Design review of a minibinder against a bacterial serine protease

Target serine protease: MSVQSVPDIAGLAEHLRGVTVEVTDAGDLLGSGVLWPAGCVVTNAHVVRRPEATVRLVDGRCLRARVLARDVDADLALLGVLGTGLAAATLAEPDTVRIGSFVAAVGHPYGLRGALSAGIVCAIGPIERNGRPWIQADLRLAPGSSGGPLADAAGRIVGVNSRAAGSLALAVPLSVVARFVETARV

Starting binder, 87 residues: SEAERLYAELAAEVRRRGSSEARARAAVDAAEELRRRFGDEVLVSPFYDLEKKQLVLILHGRGGLRIAVFDVSFDDFIEALGEFRRR

The two are predicted to dock like this:
């Protein structure tokens, strides 16, 4: 039996590299995305502004992607891709991430192809009264990393990176992402 | 600039360390020193390049982007980040 949430650090890096995609338009990097179960890609709404984009996989394949749904308030977009043999992110159990949890963010900042930064969850919950919940993490999120995975130490996805807020990274919690994907796929 | 000069000095010091573990610790410390002194002027961050398996120290300011690359294992990078945060 193979344990996909490998406890060693080398397995973490390999898994995250394998499920993080580049999102591009006409050769220009727009951001990152996460290979989601059932053959789609999740990214941020602000990363994809047109109905189509290109996703580049770690194996070098470039796949045409069509925006199936966008939620501007949650900053999420779901992309349909046509391809076979796609990897899929391992998702954490909802609501298991806690303040103090180790987290890693992966994306494509500064021209790097799959760069990781890591830190600690500082807050979980709404920033504004009656607002949507966010994960706030003490790690550096740079341009090109938006839309990529935020993962725990076992490599399981706990959220999708959205943007920087000062020295903190903001990520959409897995529970919000999962609900968005479920609704969009109807 | 003064930030760029310190960056170059710290990057050279990181390169002189003899082990992956020592380079990782030095790079994390360098990033934090630059942030403390120049964080209002520059963005400084260590990243781990998952493709090339190297630690990358970024300095991005008004004068442009500087990148220094170090032979550091992923495990040593993660451990260095953990040690720093525990201090």
């Amino acid at each position: 039996m193979s344990v996909q949430s490998v406890p060693d650090i080398a397995g973490l890096a390999e898994h995250l590299r394998g499920v993080t995609v580049e999102v591009t338009d006409a050769g220009d990097l727009l951001g990152s995305g996460v290979l989601w179960p059932a053959g789609c890609v999740v990214t941020n709404a602000h990363v994809v502004r047109r109905p189509e984009a290109t996703v580049r996989l770690v194996d070098g394949r470039c796949l045409r992607a069509r925006v199936l749904a966008r939620d501007v308030d949650a900053d999420l977009a779901l992309l349909g891709v046509l391809g076979t043999g796609l990897a899929a992110a391992t998702l954490a159990e909802p609501d298991t991430v806690r303040i103090g949890s180790f987290v890693a963010a992966v994306g494509h900042p500064y021209g790097l192809r799959g760069a990781l930064s890591a830190g600690i969850v500082c807050a979980i919950g709404p920033i504004e009264r009656n607002g949507r919940p966010w994960i706030q993490a003490d790690l550096r999120l740079a341009p090109g990393s938006s839309g990529g995975p935020l993962a725990d130490a076992a490599g399981r996805i706990v959220g999708v990176n959205s943007r920087a807020a000062g020295s903190l990274a903001l990520a959409v919690p897995l529970s919000v992402v999962a609900r968005f994907v479920e609704t969009a796929r109807v | 600039s003064e930030a760029e000069r310190l960056y170059a000095e710290l990057a050279a010091e990181v390169r002189r360390r003899g082990s992956s573990e020592a380079r990782a610790r030095a790079a994390v410390d360098a990033a934090e020193e630059l942030r403390r002194r120049f964080g209002d002027e520059v963005l400084v961050s260590p990243f781990y390049d998952l493709e090339k398996k190297q630690l990358v120290l970024i300095l991005h300011g008004r004068g442009g982007l500087r990148i220094a690359v170090f032979d550091v294992s992923f495990d040593d990078f993660i451990e260095a980040l953990g040690e720093f945060r525990r201090r």

The site centres on the target's G114–I120 strand, which pairs with the binder's first strand through backbone hydrogen bonds. Around it, the target presents a loop carrying Y110 and L112, a helical patch with I9, A13 and R17, and the charged loop residues D138 and R140. All structures and binding outcomes here are predicted, not measured. Each variant is built on the current lead, initially the starting binder, and mutations always refer to binder residues.

The first variant combines H60→K, in the second strand against the target's Y110, with D75→H, in the third helix against the target's I9. The predicted outcome is a large decline in binding. Both new residues keep those partners, but binder F47, E51 and F74 each lose some packing. Neither mutation can be blamed alone.

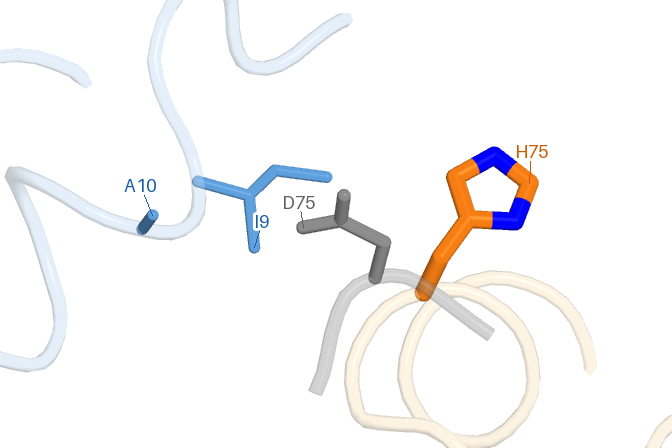
D75→H beside target I9 and A10, with the old side chain gray, the new one orange and target residues blue. Dashes in these pictures mark polar contacts in a single prediction; only those that persist from model to model count as bonds in the text.

I58→V trims a second-strand residue that rests on the target's Y110. With this mutation, the target is expected to find the binder an essentially unchanged partner. Valine still reaches Y110, suggesting that the extra methyl group is dispensable. The starting binder remains the current lead.

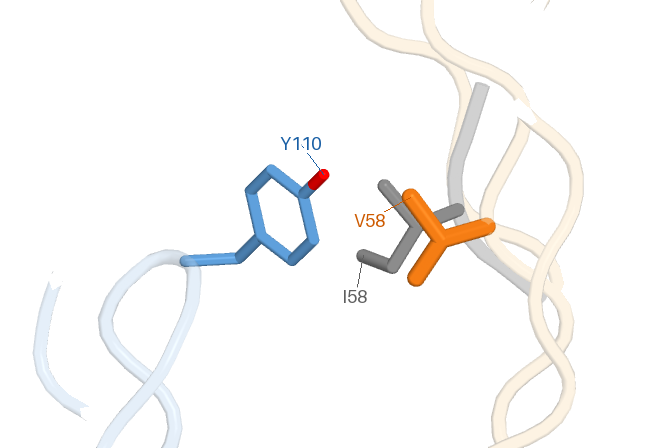
I58→V beside target Y110.

R35→W replaces a second-helix charge close to the target's like-charged R140, while E51→D shortens a loop residue lying against the target's R17. This binder is predicted to underperform the current lead by a wide margin. It has no reliable modelled placement, so contacts cannot explain the loss.

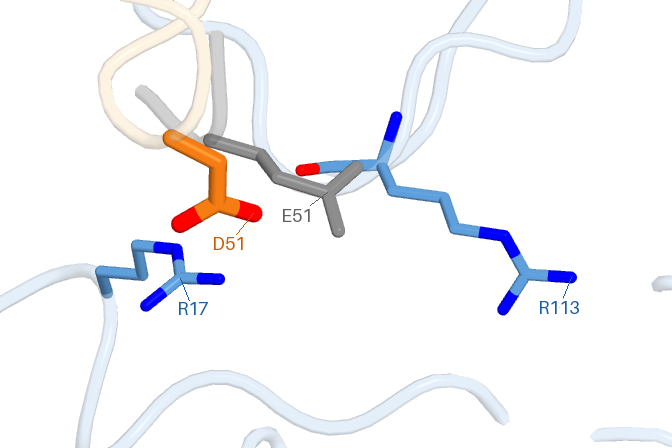
E51→D near target R17 and R113, overlaid on the earlier design's pose.

D49→P alters a first-strand residue that only grazes the target's L112–A115 stretch. In predicted binding, the advantage goes heavily to the current lead. No convincing complex emerges. Proline lacks an amide hydrogen and restricts the backbone, so it probably distorts the strand that pairs with the target.

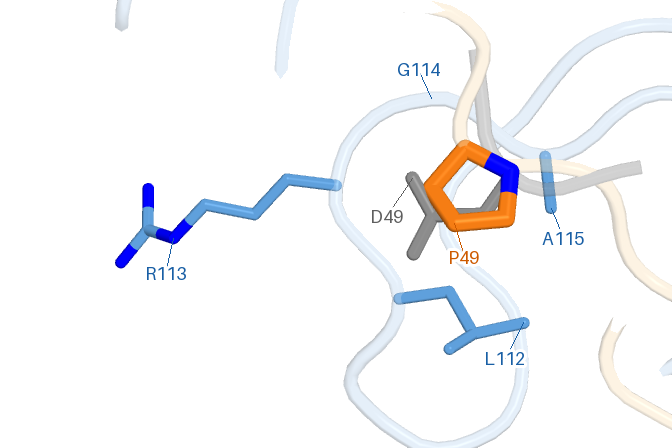
D49→P near target L112, R113, G114 and A115, overlaid on the earlier design's pose.

L50→Q changes a loop residue nestled among target A13, R17, V106, G114 and L116, and I58→L reshapes a contact with target Y110. Benchmarked against the current lead, the variant ranks far lower for predicted binding. Its position on the target is uncertain. A polar amide in a largely hydrophobic pocket is a plausible cause, though L58 may contribute.

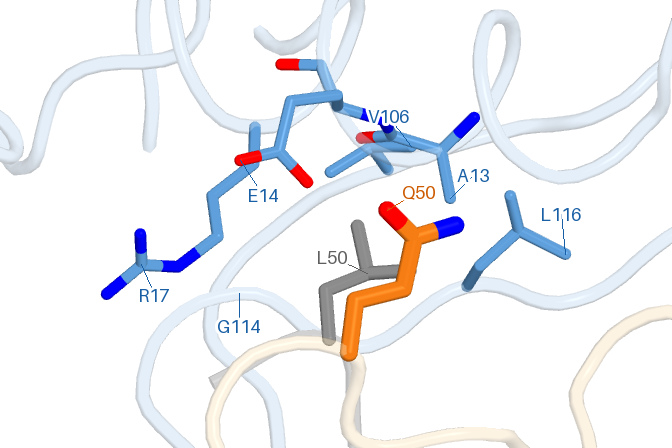
L50→Q among target A13, R17, V106 and L116, overlaid on the earlier design's pose.

E51→Q removes the charge beside the target's R17, and L81→Y enlarges a third-helix residue touching the target's A118. The result is a steep fall in computed binding, with no dependable docking. Lost attraction to R17 or crowding at A118 could each be responsible.

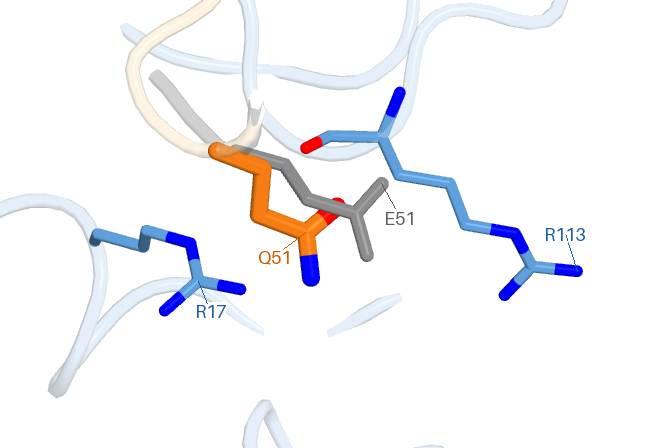
E51→Q near target R17 and R113, overlaid on the earlier design's pose.

I67→M changes a third-strand residue that has no consistent contact with the target. The target is predicted to find this binder a tighter partner. M67 reaches target Y110 and L112, although binder E51 slips off target R17. The longer, flexible side chain probably spans a gap that isoleucine cannot. This variant becomes the current lead.

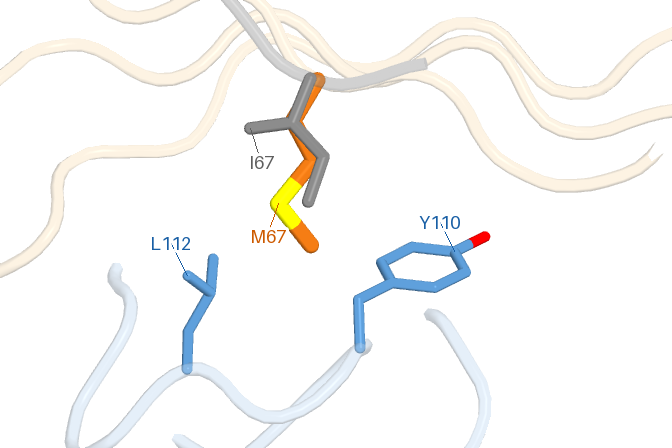
I67→M beside target Y110 and L112.

Y48→H alters the first-strand residue whose backbone hydrogen-bonds to the target's L116. The variant falls far short of the current lead in predicted binding and cannot be placed with confidence. Histidine could make the same backbone bond, so tyrosine may matter for supporting the binder's own structure.

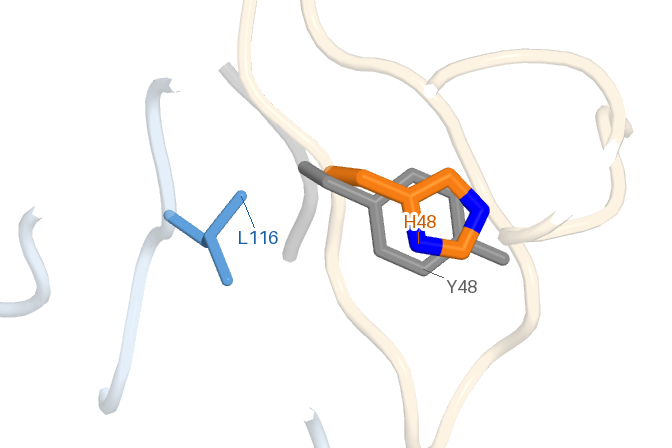
Y48→H near target L116, overlaid on the earlier design's pose.

H60→I changes a neighbour of target Y110, and F74→W enlarges a third-helix residue set against target I9, A13 and L116. The binding prediction strongly favors the current lead. No trustworthy bound arrangement is found. Tryptophan may be too bulky here, but its effect cannot be separated from the loss of histidine.

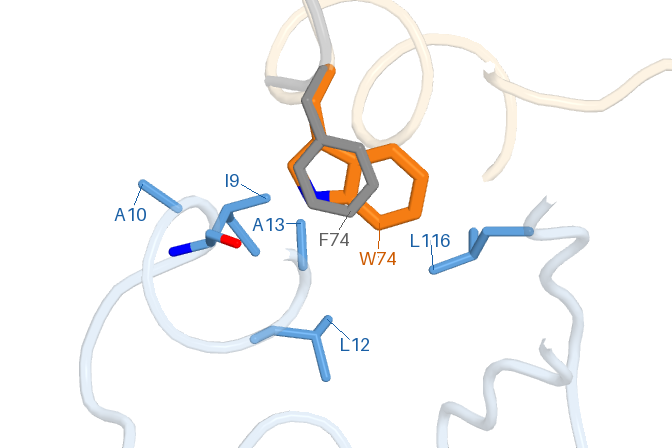
F74→W near target I9, L12, A13 and L116, overlaid on the earlier design's pose.

D49→V replaces the aspartate that skims target L112, R113 and G114, and I58→V returns beside target Y110. Set against the current lead, this variant ranks higher for predicted binding. V49 packs against target L112 and V58 keeps Y110. Binder F47 gains target L112 and R140, and binder E51 forms a salt bridge with target R17, while some packing lapses, including that of binder M67 on Y110. Valine suits both a strand and a hydrophobic neighbour, making V49 the likelier contributor, since I58→V alone is neutral in the starting binder. Both mutations are carried forward.

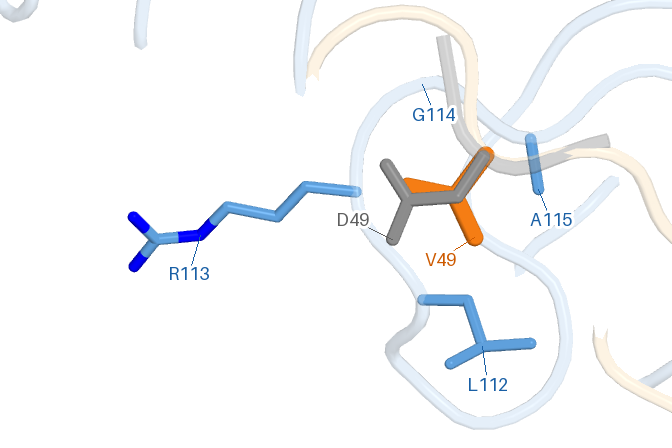
D49→V beside target L112, R113, G114 and A115.

F47→V removes a first-strand ring touching target P109, Y110, L112, S117 and R140, while E51→D shortens the salt-bridge partner of target R17. The predicted outcome is a sharp drop in binding. V47 reaches only target A115, and D51 touches R17 without the salt bridge. Both side chains appear too short, though their shares of the loss are unknown.

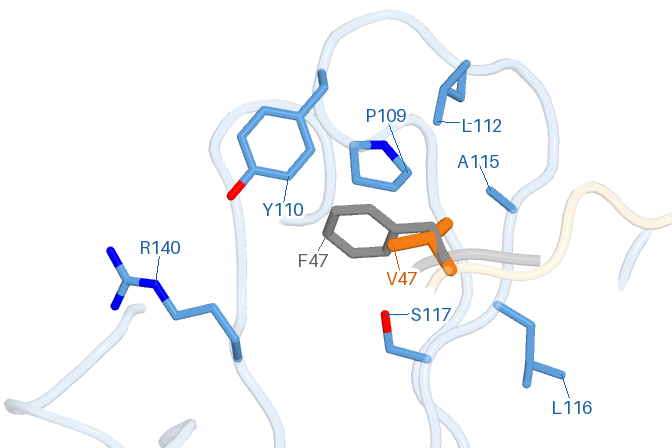
F47→V among target P109, Y110, L112, A115, S117 and R140.

V58→F puts a ring where valine meets the target's Y110. The target is expected to find this a much looser partner. The model settles on no clear complex; a space that accepts valine or isoleucine is probably too tight for phenylalanine.

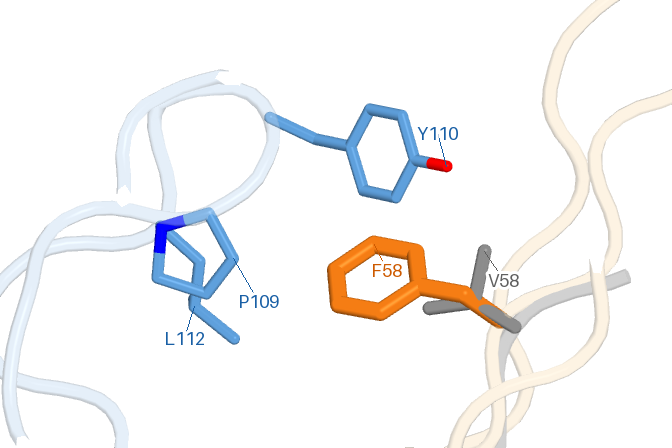
V58→F near target P109, Y110 and L112, overlaid on the earlier design's pose.

S45→D changes a first-strand residue against target R140, and H60→W replaces a histidine that now hydrogen-bonds to target Y110. This binder is predicted to trail the current lead badly. D45 gains a salt bridge to R140, while W60 touches Y110 without the hydrogen bond. That lost bond, the added bulk or the cost of partly burying aspartate may outweigh the new charge pair.

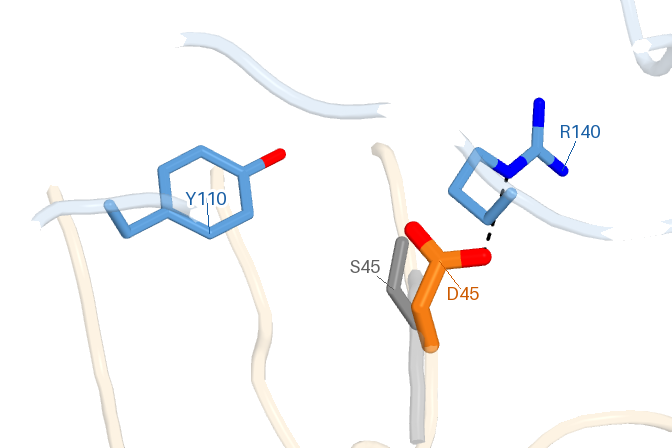
S45→D beside target Y110 and R140.

Y48→V revisits the residue paired with the backbone of target L116. In computed binding, the current lead holds a large advantage. The backbone bond survives, and binder M67 and F77 even gain packing on target Y110 and L116, respectively. The contacts do not explain the loss, but together with Y48→H it suggests a structural role for tyrosine.

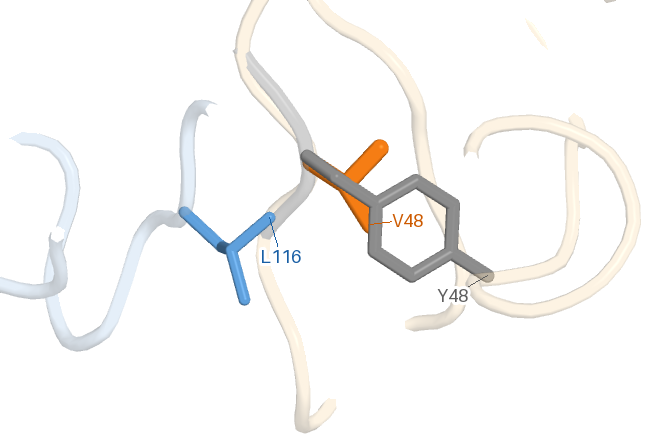
Y48→V beside target L116.

L50→F enlarges the residue among target A13, R17, V106 and L116, and I78→W enlarges a third-helix residue that only brushes target F102, L116 and A118. Compared with the current lead, the variant ranks far lower in predicted binding. F50 keeps its pocket, and W78 spreads across target residues including I9, L12, F102 and A153. The extra contact may reflect crowding rather than a better fit.

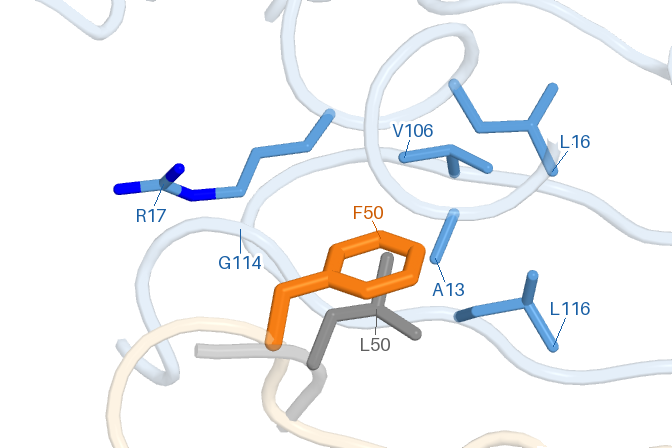
L50→F among target A13, L16, R17, V106, G114 and L116.

F47→W expands the ring lying between the target's Y110 loop, S117 and R140. The outcome is a decline in predicted binding. Tryptophan adds target A115, L141 and A142, but binder H60 loses its hydrogen bond to Y110 and binder R85 leaves target I120. The larger ring may push neighbouring contacts out of position.

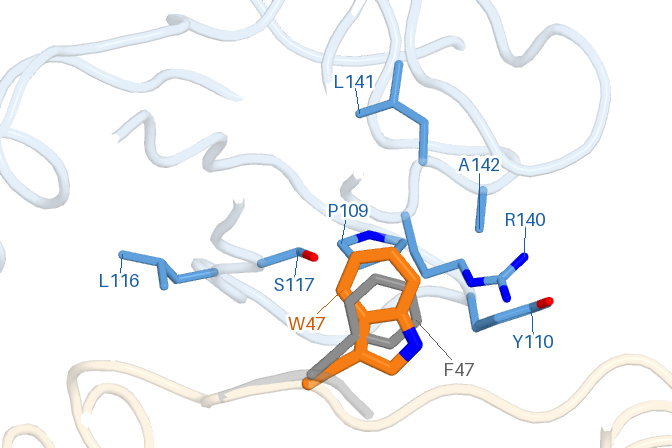
F47→W among target P109, Y110, S117, R140, L141 and A142.

F74→L shrinks the residue facing target I9, A13 and L116. The target is predicted to find this binder a tighter partner. L74 keeps only I9, but along the same helix D75 packs against target V3, E79 hydrogen-bonds to the V3 backbone, and L81 meets target M1. The smaller side chain may let the helix settle against the target's N-terminal segment. The mutation is kept.

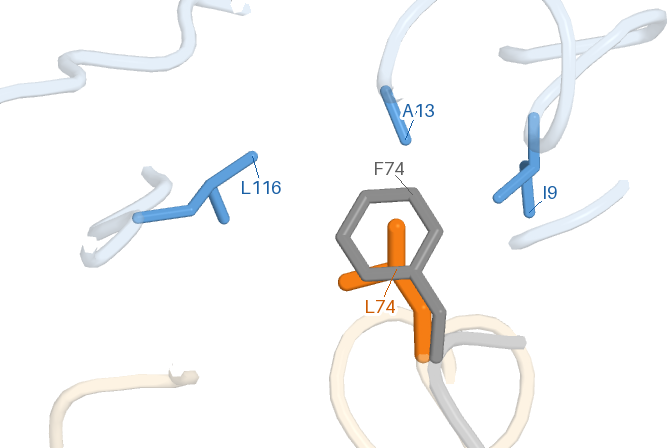
F74→L beside target I9, A13 and L116.

The best design carries D49→V, I58→V, I67→M and F74→L. It is predicted to bind far better than the starting binder, and its interface is modelled with confidence.

Final binder: SEAERLYAELAAEVRRRGSSEARARAAVDAAEELRRRFGDEVLVSPFYVLEKKQLVLVLHGRGGLRMAVFDVSLDDFIEALGEFRRR

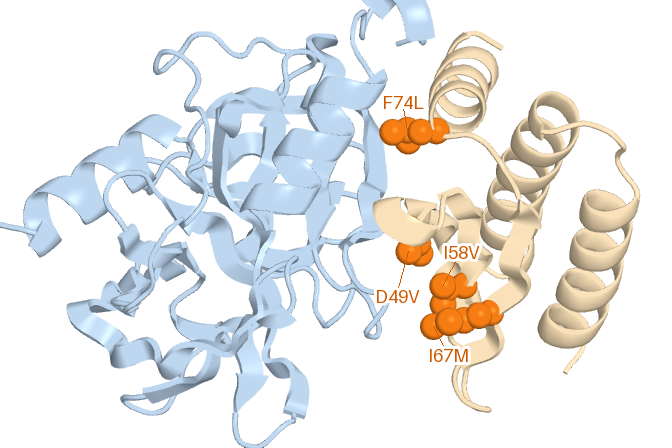
The final complex, with the target pale blue, the binder pale orange and side chains that differ from the start as orange spheres.

For this target, the predictions favor a binder whose backbone pairs with target L116 and G114 through positions 48 and 50, surrounded by moderately sized hydrophobic side chains. On the binder, that means phenylalanine at 47, tyrosine at 48 and leucine at 50, with valine at 49 and methionine at 67 covering target L112. Target Y110 is best served by valine or isoleucine at binder position 58 and histidine at 60, and the third helix fares better with leucine at 74. Binder E51 and R85 supply salt bridges to target R17 and D138. The preferences at 50, 51 and 60 rest only on paired mutations, and R85 is untested.

The predictions disfavor proline in the pairing strand, replacing binder Y48, and larger rings at 47 or 58. Paired mutations also argue for caution with added bulk at 50, 60, 74, 78 and 81. At this site, a side chain that touches more of the target does not reliably improve predicted binding.